The target is an HTH dtxR-type domain-containing protein from the Terrabacteria group.

Target sequence: MIKLTPSQEDYLETIYLEAEKNGCAKVTDIAKLLDVKKASVTGALSSLCEKGLINYAPYAPITLTAEGEKEAKKILQRHEVMSVFLKNILHLSEDESTLNACRMEHIMTEEMFSRIKSFSAFIQDYCSKNQDFSRQIENLYK

Starting antibody Fv, numbered sequentially along each chain: VH: EVQLQESGPSLVKPSQTLSLTCSVTGDSITIGFWNWIRKFPGNKLEYMGYIRVYGRIYYNPSLESRISITRDTSKNQYYLQLNSVTTEDTATYFCARLSPYGPSGYWGQGTTLTVSS VL: QAVVTQESALTTSPGETVTLTCRSSTGAVTTDNYANWVQEKPDHLFTGLIGGTSDRIPGVPARFSGSLIGDKAALTITGAQTEDEAIYFCALKYGDDLVFGGGTKLTVL

Backbone model:
Amino acid sequence: MIKLTPSQEDYLETIYLEAEKNGCAKVTDIAKLLDVKKASVTGALSSLCEKGLINYAPYAPITLTAEGEKEAKKILQRHEVMSVFLKNILHLSEDESTLNACRMEHIMTEEMFSRIKSFSAFIQDYCSKNQDFSRQIENLYK
Amino acid sequence: EVQLQESGPSLVKPSQTLSLTCSVTGDSITIGFWNWIRKFPGNKLEYMGYIRVYGRIYYNPSLESRISITRDTSKNQYYLQLNSVTTEDTATYFCARLSPYGPSGYWGQGTTLTVSS
Amino acid sequence: QAVVTQESALTTSPGETVTLTCRSSTGAVTTDNYANWVQEKPDHLFTGLIGGTSDRIPGVPARFSGSLIGDKAALTITGAQTEDEAIYFCALKYGDDLVFGGGTKLTVL
């Protein structure tokens, strides 16, 4: 398991989201997004590169390795898993979902997140193929 | 230059919801970290939480049941709501651009809010 | 919960070098605590000085510097000026949380 500092997690997440949007990440954009100096960005990029998480070389675009993409998705999934579960499976309001997501994220294990993700995906798929079941779920929460 | 300005009521009754607005000029609230801090009588500062790039939020655990931080990127404003206030919530409230990782420290002028019957 | 401790008051004179410290109840302060220093002048005028332990915020006079000294974060004012009379707060990061110290009242006589 690769150990990242909170700062390194933020950099890796930012690189992933910028690469998803633009095909690659840029030092100037990362510095702007995270409100840090460009020298701090280049130091963080070097560290992430040494860990095998990004491709970082002079005059080349910044992209993720396969392992970097895997780690970035884990970081992002903590937020998305909770959003999907609370909003789409439990049908909670935005306010109720935000409150409970904040409380739950800090205490849950990786196994718990993994199982919530799998359960949510299964239920969403089943509901999309079975409108009677979908209506039963809505009635359950009434 | 980044400037932040708090606005909202100066007096709120116990059990009501405190609502404050931070208006930001000079940069977009879609980047960086946008924070709420309050200063109590007696000079104690309390970090309340943030909304950051990609819309992620953090709330101080001591406030987690009562606090909400949201934003409207089209107005370049972000907001604080604090539910079920008591006289212990009487403080000067600041919005601030504070990066936890780097050299950012732009503060609003503060707005004093009194919770009183 | 972590407690951040600062000197309650310090006195210096114009032209002198003074160092304010910031201690963590959880152990030695490191660069992972991303020490921040802010100045408060009368009527709640807060101005950021240092972030990320040692990074001076743009526009802050060069006489302000941040560092780690021993187990503490430190703000050093080299050649203090009368306008530096203020309250100085440090803040230390613990995960996503930020914890402020009680502030140091600096008097410049």

All structures and binding effects described here are predicted by computation, and none has been measured.

## Trial 1: heavy 99 and light 34

There is reason to expect that heavy Ser99Asn with light Tyr34Leu weakens binding relative to the starting design. Ser99, in CDR-H3, packs against Asp35 in a target loop, while Tyr34, in CDR-L1, only grazes target Ser7. Asparagine may crowd the loop, and leucine gives up a hydroxyl, but the variant cannot be placed reliably on the target, so neither effect is established.

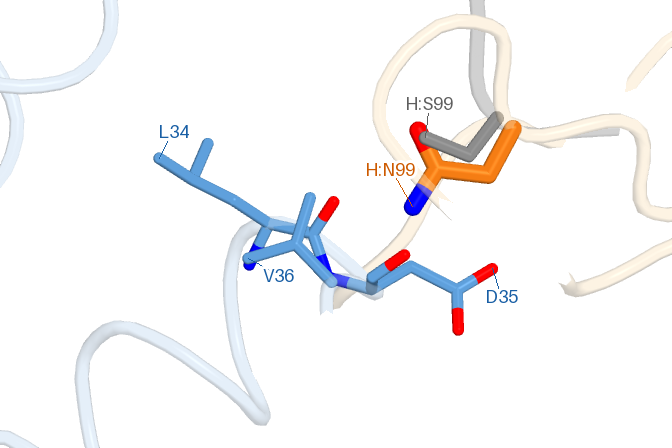
Heavy Ser99Asn laid onto the earlier pose near target Leu34, Asp35 and Val36, with the old side chain gray, the new one orange and the target blue. Here and below, any dashes link polar atoms that lie close in one sampled model; the text follows the consensus of the predictions, so the two can differ.

## Trial 2: heavy 32 and 54

Introduced into the starting design, heavy Gly32Phe and Tyr54Val produce a predicted loss in binding. Gly32, in CDR-H1, forms a backbone-to-backbone hydrogen bond with target Leu33, and Tyr54, in CDR-H2, lies against target Leu17. No dependable pose emerges. A phenyl ring could obstruct the close backbone approach, or valine could be too short to reach Leu17.

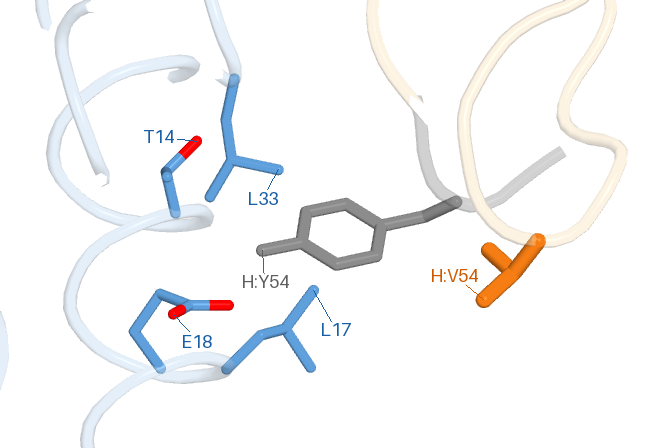
Heavy Tyr54Val laid onto the earlier pose near target Thr14, Leu17, Glu18 and Leu33.

## Trial 3: heavy 34 and 53, light 55

Compared with the starting design, the variant carrying heavy Trp34Arg, heavy Val53Ile and light Asp55Asn is predicted to bind more weakly. Its pose is uncertain. Val53 normally packs on target Leu33, and light Asp55, in CDR-L2, makes a salt bridge to target Lys37 that neutral asparagine cannot reproduce. Trp34 has no steady target contact, although a charge in its place might disturb the antibody's own packing.

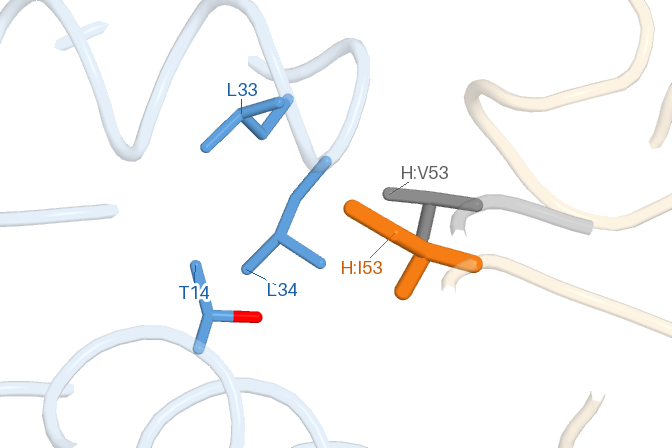
Heavy Val53Ile beside target Thr14, Leu33 and Leu34.

## Trial 4: heavy 31 and light 94

As for heavy Ile31Thr with light Tyr94Asp, the antibody is expected to hold the target more loosely. Ile31, in CDR-H1, rests on target Lys32 and Leu33, whereas Tyr94, in CDR-L3, makes no lasting contact. Threonine offers less nonpolar surface, but without a reliable pose the loss cannot be assigned to either mutation.

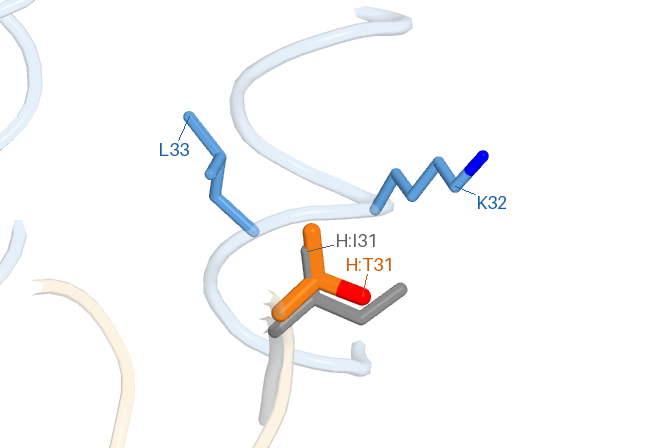
Heavy Ile31Thr beside target Lys32 and Leu33.

## Trial 5: heavy 98

There is reason to expect that heavy Leu98Ile strengthens binding. Neither side chain at this CDR-H3 position touches the target steadily. Elsewhere, heavy Phe33 gains packing on target Leu34, while heavy Ile57 loses its packing on target Cys102. The effect appears indirect, perhaps because isoleucine, which branches closer to the backbone, adjusts how the loops sit. The mutation is carried forward.

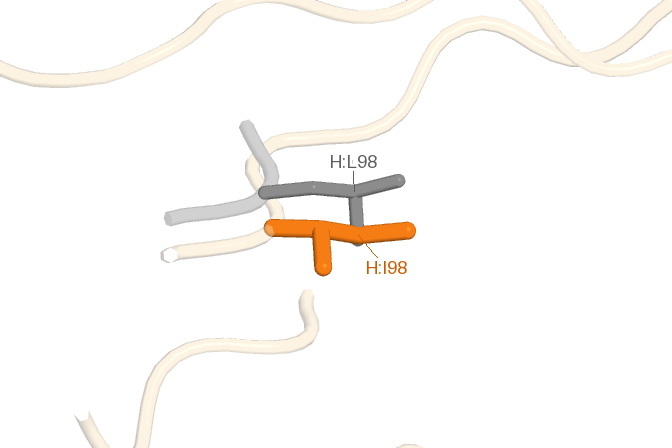
Heavy Leu98Ile, with no target residue close enough to be drawn.

## Trial 6: heavy 99

Introduced into the best design so far, heavy Ser99Arg produces a large predicted loss in binding. Serine packs on target Asp35 and, in this design, hydrogen-bonds to its backbone. Arginine might seem a natural partner for aspartate, yet the variant finds no convincing pose. The site probably suits a small polar group and lacks room for a long charged one.

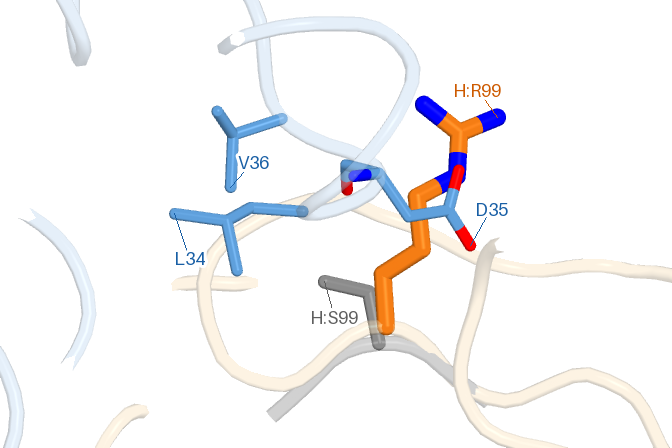
Heavy Ser99Arg laid onto the earlier pose near target Leu34, Asp35 and Val36.

## Trial 7: heavy 31, 54 and 104

Against the best design so far, the variant with heavy Ile31Val, Tyr54Phe and Ser104Tyr is predicted to bind far more weakly. Valine trims the side chain resting on target Lys32 and Leu33. Phenylalanine removes the hydroxyl with which Tyr54 now bonds to target Glu18, and tyrosine adds bulk where Ser104, in CDR-H3, bonds to target Asp35. Any of these could matter, as the new pose is unresolved.

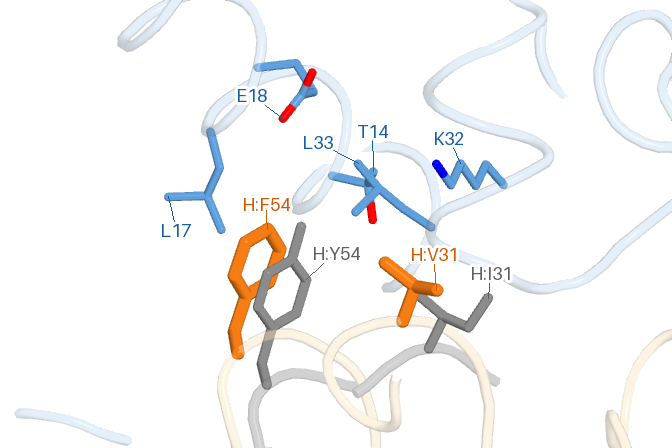
Heavy Tyr54Phe and Ile31Val among target Thr14, Leu17, Glu18, Lys32 and Leu33.

## Trial 8: heavy 54, 57 and 102

With heavy Tyr54Phe, Ile57Thr and Gly102Gln, predicted binding is much looser. No trustworthy pose is obtained. The hydrogen bond to target Glu18 is again forfeited, a possible cause shared with the previous trial. Ile57 only brushes target Cys102, but Gly102 lies close to target Asp35 and Val36, where glutamine may not fit.

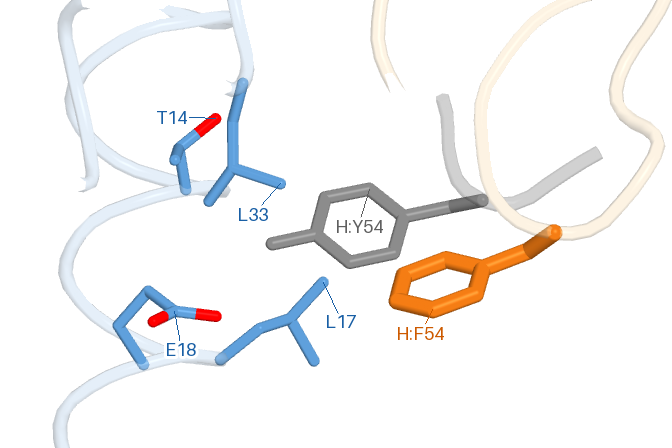
Heavy Tyr54Phe laid onto the earlier pose near target Thr14, Leu17, Glu18 and Leu33.

## Trial 9: heavy 32 and 103, light 96

There is reason to expect that heavy Gly32Ser, heavy Pro103Gly and light Asp96Arg together make binding much stronger. Ser32 keeps the backbone bond to target Leu33 and adds packing and a hydrogen bond to target Asp35. In CDR-L3, Arg96 exchanges a hydrogen bond to target His106 for packing on Pro6 and salt bridges to Glu9 and Asp10, a natural match for this acidic helix. Gly103 gives up proline's packing on target Lys37 and only skims Asp35.

Elsewhere, heavy Arg52 gains a salt bridge to target Glu13, heavy Tyr54 packs on target Thr14, and heavy Ser99 bonds to the backbone of target Leu34. Light Asp55 loses its salt bridge to target Lys37 but still packs there. The individual contributions cannot be separated, and all three mutations are carried forward.

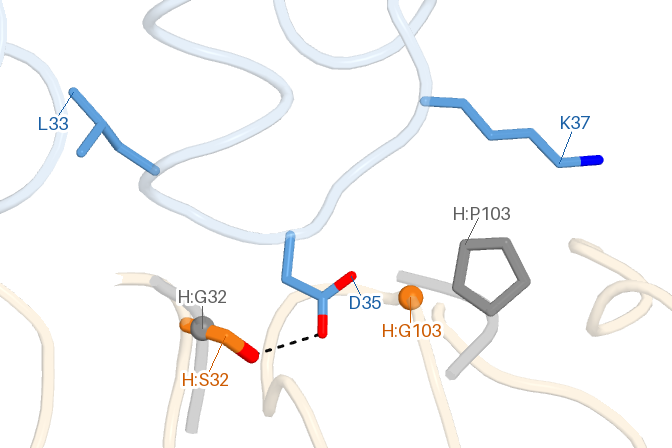
Heavy Gly32Ser and Pro103Gly near target Leu33, Asp35 and Lys37.

## Trial 10: heavy 99 and light 55

Introduced into the best design so far, heavy Ser99Asn and light Asp55Lys produce a large loss in computed binding. Asn99 preserves serine's contacts with target Leu34 and Asp35, whereas Lys55 no longer touches target Lys37, plausibly because the like charges repel. Heavy Phe33 and Tyr101 also lose their packing on target Leu34 and Asp10, respectively. Since asparagine appears in the weaker variant of trial 1 as well, its extra bulk may share responsibility.

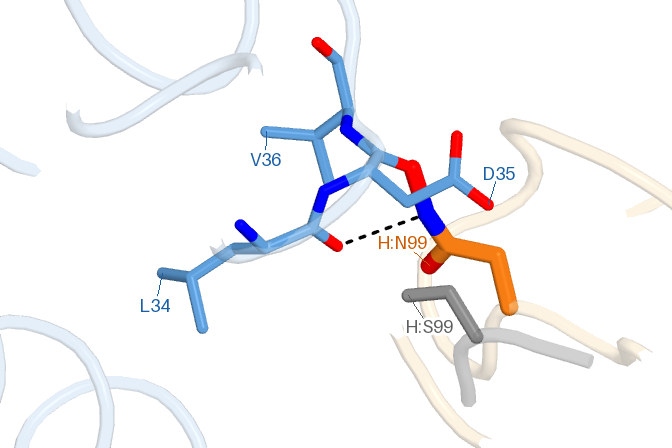
Heavy Ser99Asn beside target Leu34, Asp35 and Val36.

## Trial 11: heavy 31 and 104

Relative to the best design so far, the variant with heavy Ile31Thr and Ser104Thr is predicted to bind far less tightly. Thr31 still packs on target Lys32 and Leu33, and Thr104 still bonds to target Asp35. Heavy Ser32 loses its hydrogen bond to Asp35, but heavy Gly103 gains a backbone bond there and heavy Asp27 gains a salt bridge to target Lys32. These contacts do not explain so large a drop.

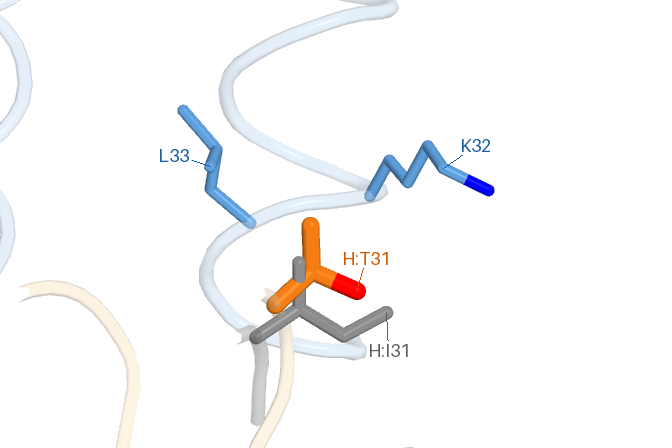
Heavy Ile31Thr next to target Lys32 and Leu33.

## Trial 12: heavy 31, 57 and 104

Turning to heavy Ile31Phe, Ile57Val and Ser104Leu, the modelled hold on the target is much weaker. The pose is unreliable, leaving the cause open. Phenylalanine may fit poorly against target Lys32 and Leu33, valine shortens a side chain that by now packs on target Cys102 again, and leucine cannot supply serine's hydrogen bond to target Asp35.

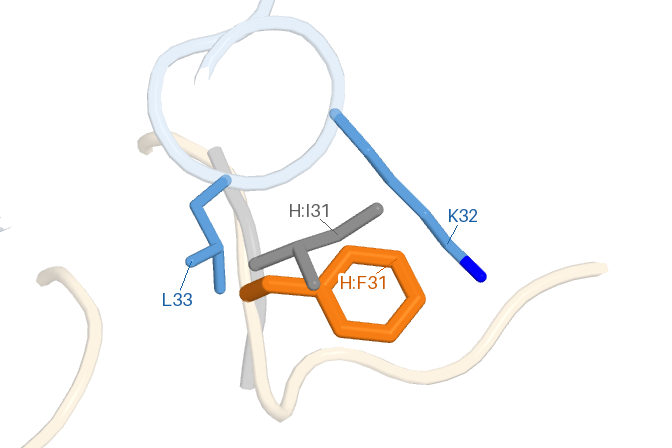
Heavy Ile31Phe laid onto the earlier pose near target Lys32 and Leu33.

## Trial 13: light 55, 56 and 96

There is reason to expect that light Asp55Leu, Arg56Asp and Arg96Glu weaken binding. Glu96 loses all of arginine's contacts with target Pro6, Glu9 and Asp10, as might be expected of an acid facing acids. Leu55 leaves target Lys37 and merely grazes Ser40, although Asp56 forms a backbone hydrogen bond with Lys37, which arginine scarcely touched. Heavy Arg52 and Tyr54 lose their contacts with target Glu13 and Thr14, respectively. New contacts from heavy Tyr101 to target Val36 and heavy Gly103 to target Asp35 apparently do not compensate.

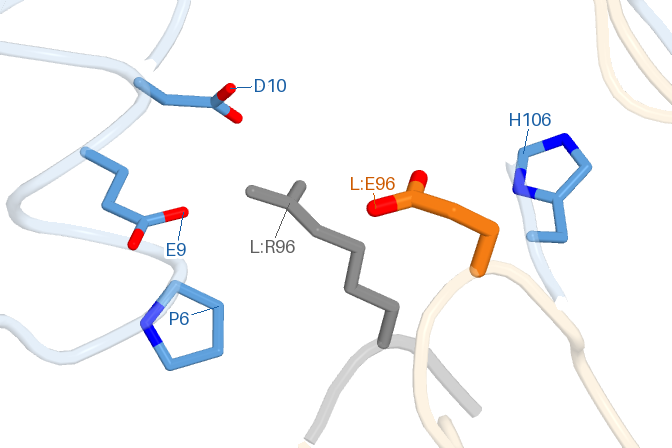
Light Arg96Glu near target Pro6, Glu9, Asp10 and His106.

## Trial 14: light 57 and 93

Introduced into the best design so far, light Ile57Val and Lys93Gln produce a predicted gain in binding. Position 57, in CDR-L2, has no steady target contact before or after, and Gln93, in CDR-L3, loses lysine's faint contact with target Pro6. The contacts offer no explanation for the gain. Both mutations are kept.

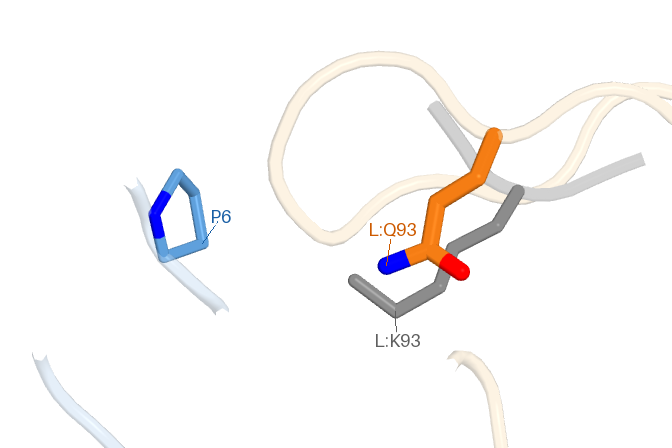
Light Lys93Gln near target Pro6.

## What the predictions favor

The best design overall comes from trial 14 and carries heavy Gly32Ser, Leu98Ile and Pro103Gly with light Ile57Val, Lys93Gln and Asp96Arg. It is predicted to bind far better than the starting design, with moderate confidence in the interface.

Final sequence: VH: EVQLQESGPSLVKPSQTLSLTCSVTGDSITISFWNWIRKFPGNKLEYMGYIRVYGRIYYNPSLESRISITRDTSKNQYYLQLNSVTTEDTATYFCARISPYGGSGYWGQGTTLTVSS VL: QAVVTQESALTTSPGETVTLTCRSSTGAVTTDNYANWVQEKPDHLFTGLIGGTSDRVPGVPARFSGSLIGDKAALTITGAQTEDEAIYFCALQYGRDLVFGGGTKLTVL

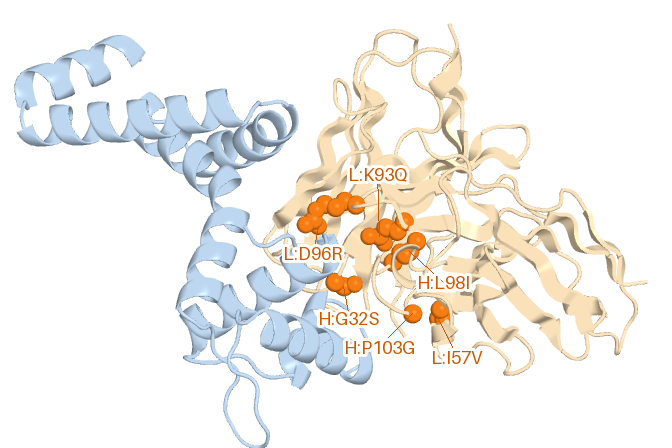
The final complex, with the target pale blue, the antibody pale orange and the side chains that differ from the start as orange spheres.

The predictions favor positive charge opposite the target's acidic helix, where light Arg96 meets Glu9 and Asp10, heavy Arg52 meets Asp10 and Glu13, and heavy Arg56 meets Glu13. Tyrosines combine packing with hydrogen bonding along the same helix, heavy Tyr54 at Thr14, Leu17 and Glu18, and heavy Tyr101 at Ser7 and Asp10. Light Tyr34 adds a bond to Ser7.

Around target Asp35, the models favor small hydrogen-bonding side chains, namely serines at heavy 32, 99 and 104, supported by a salt bridge from heavy Arg97. The adjoining target residues Lys32, Leu33 and Leu34 take nonpolar packing from heavy Ile31, Phe33 and Val53, while light Asp55 rests against target Lys37.

The clearest change to avoid is arginine at heavy 99. On the less certain evidence of combined mutations, the predictions also disfavor enlarging any of the three serines, replacing heavy Ile31 or Tyr54, removing the acid at light 55, and placing an acid at light 96.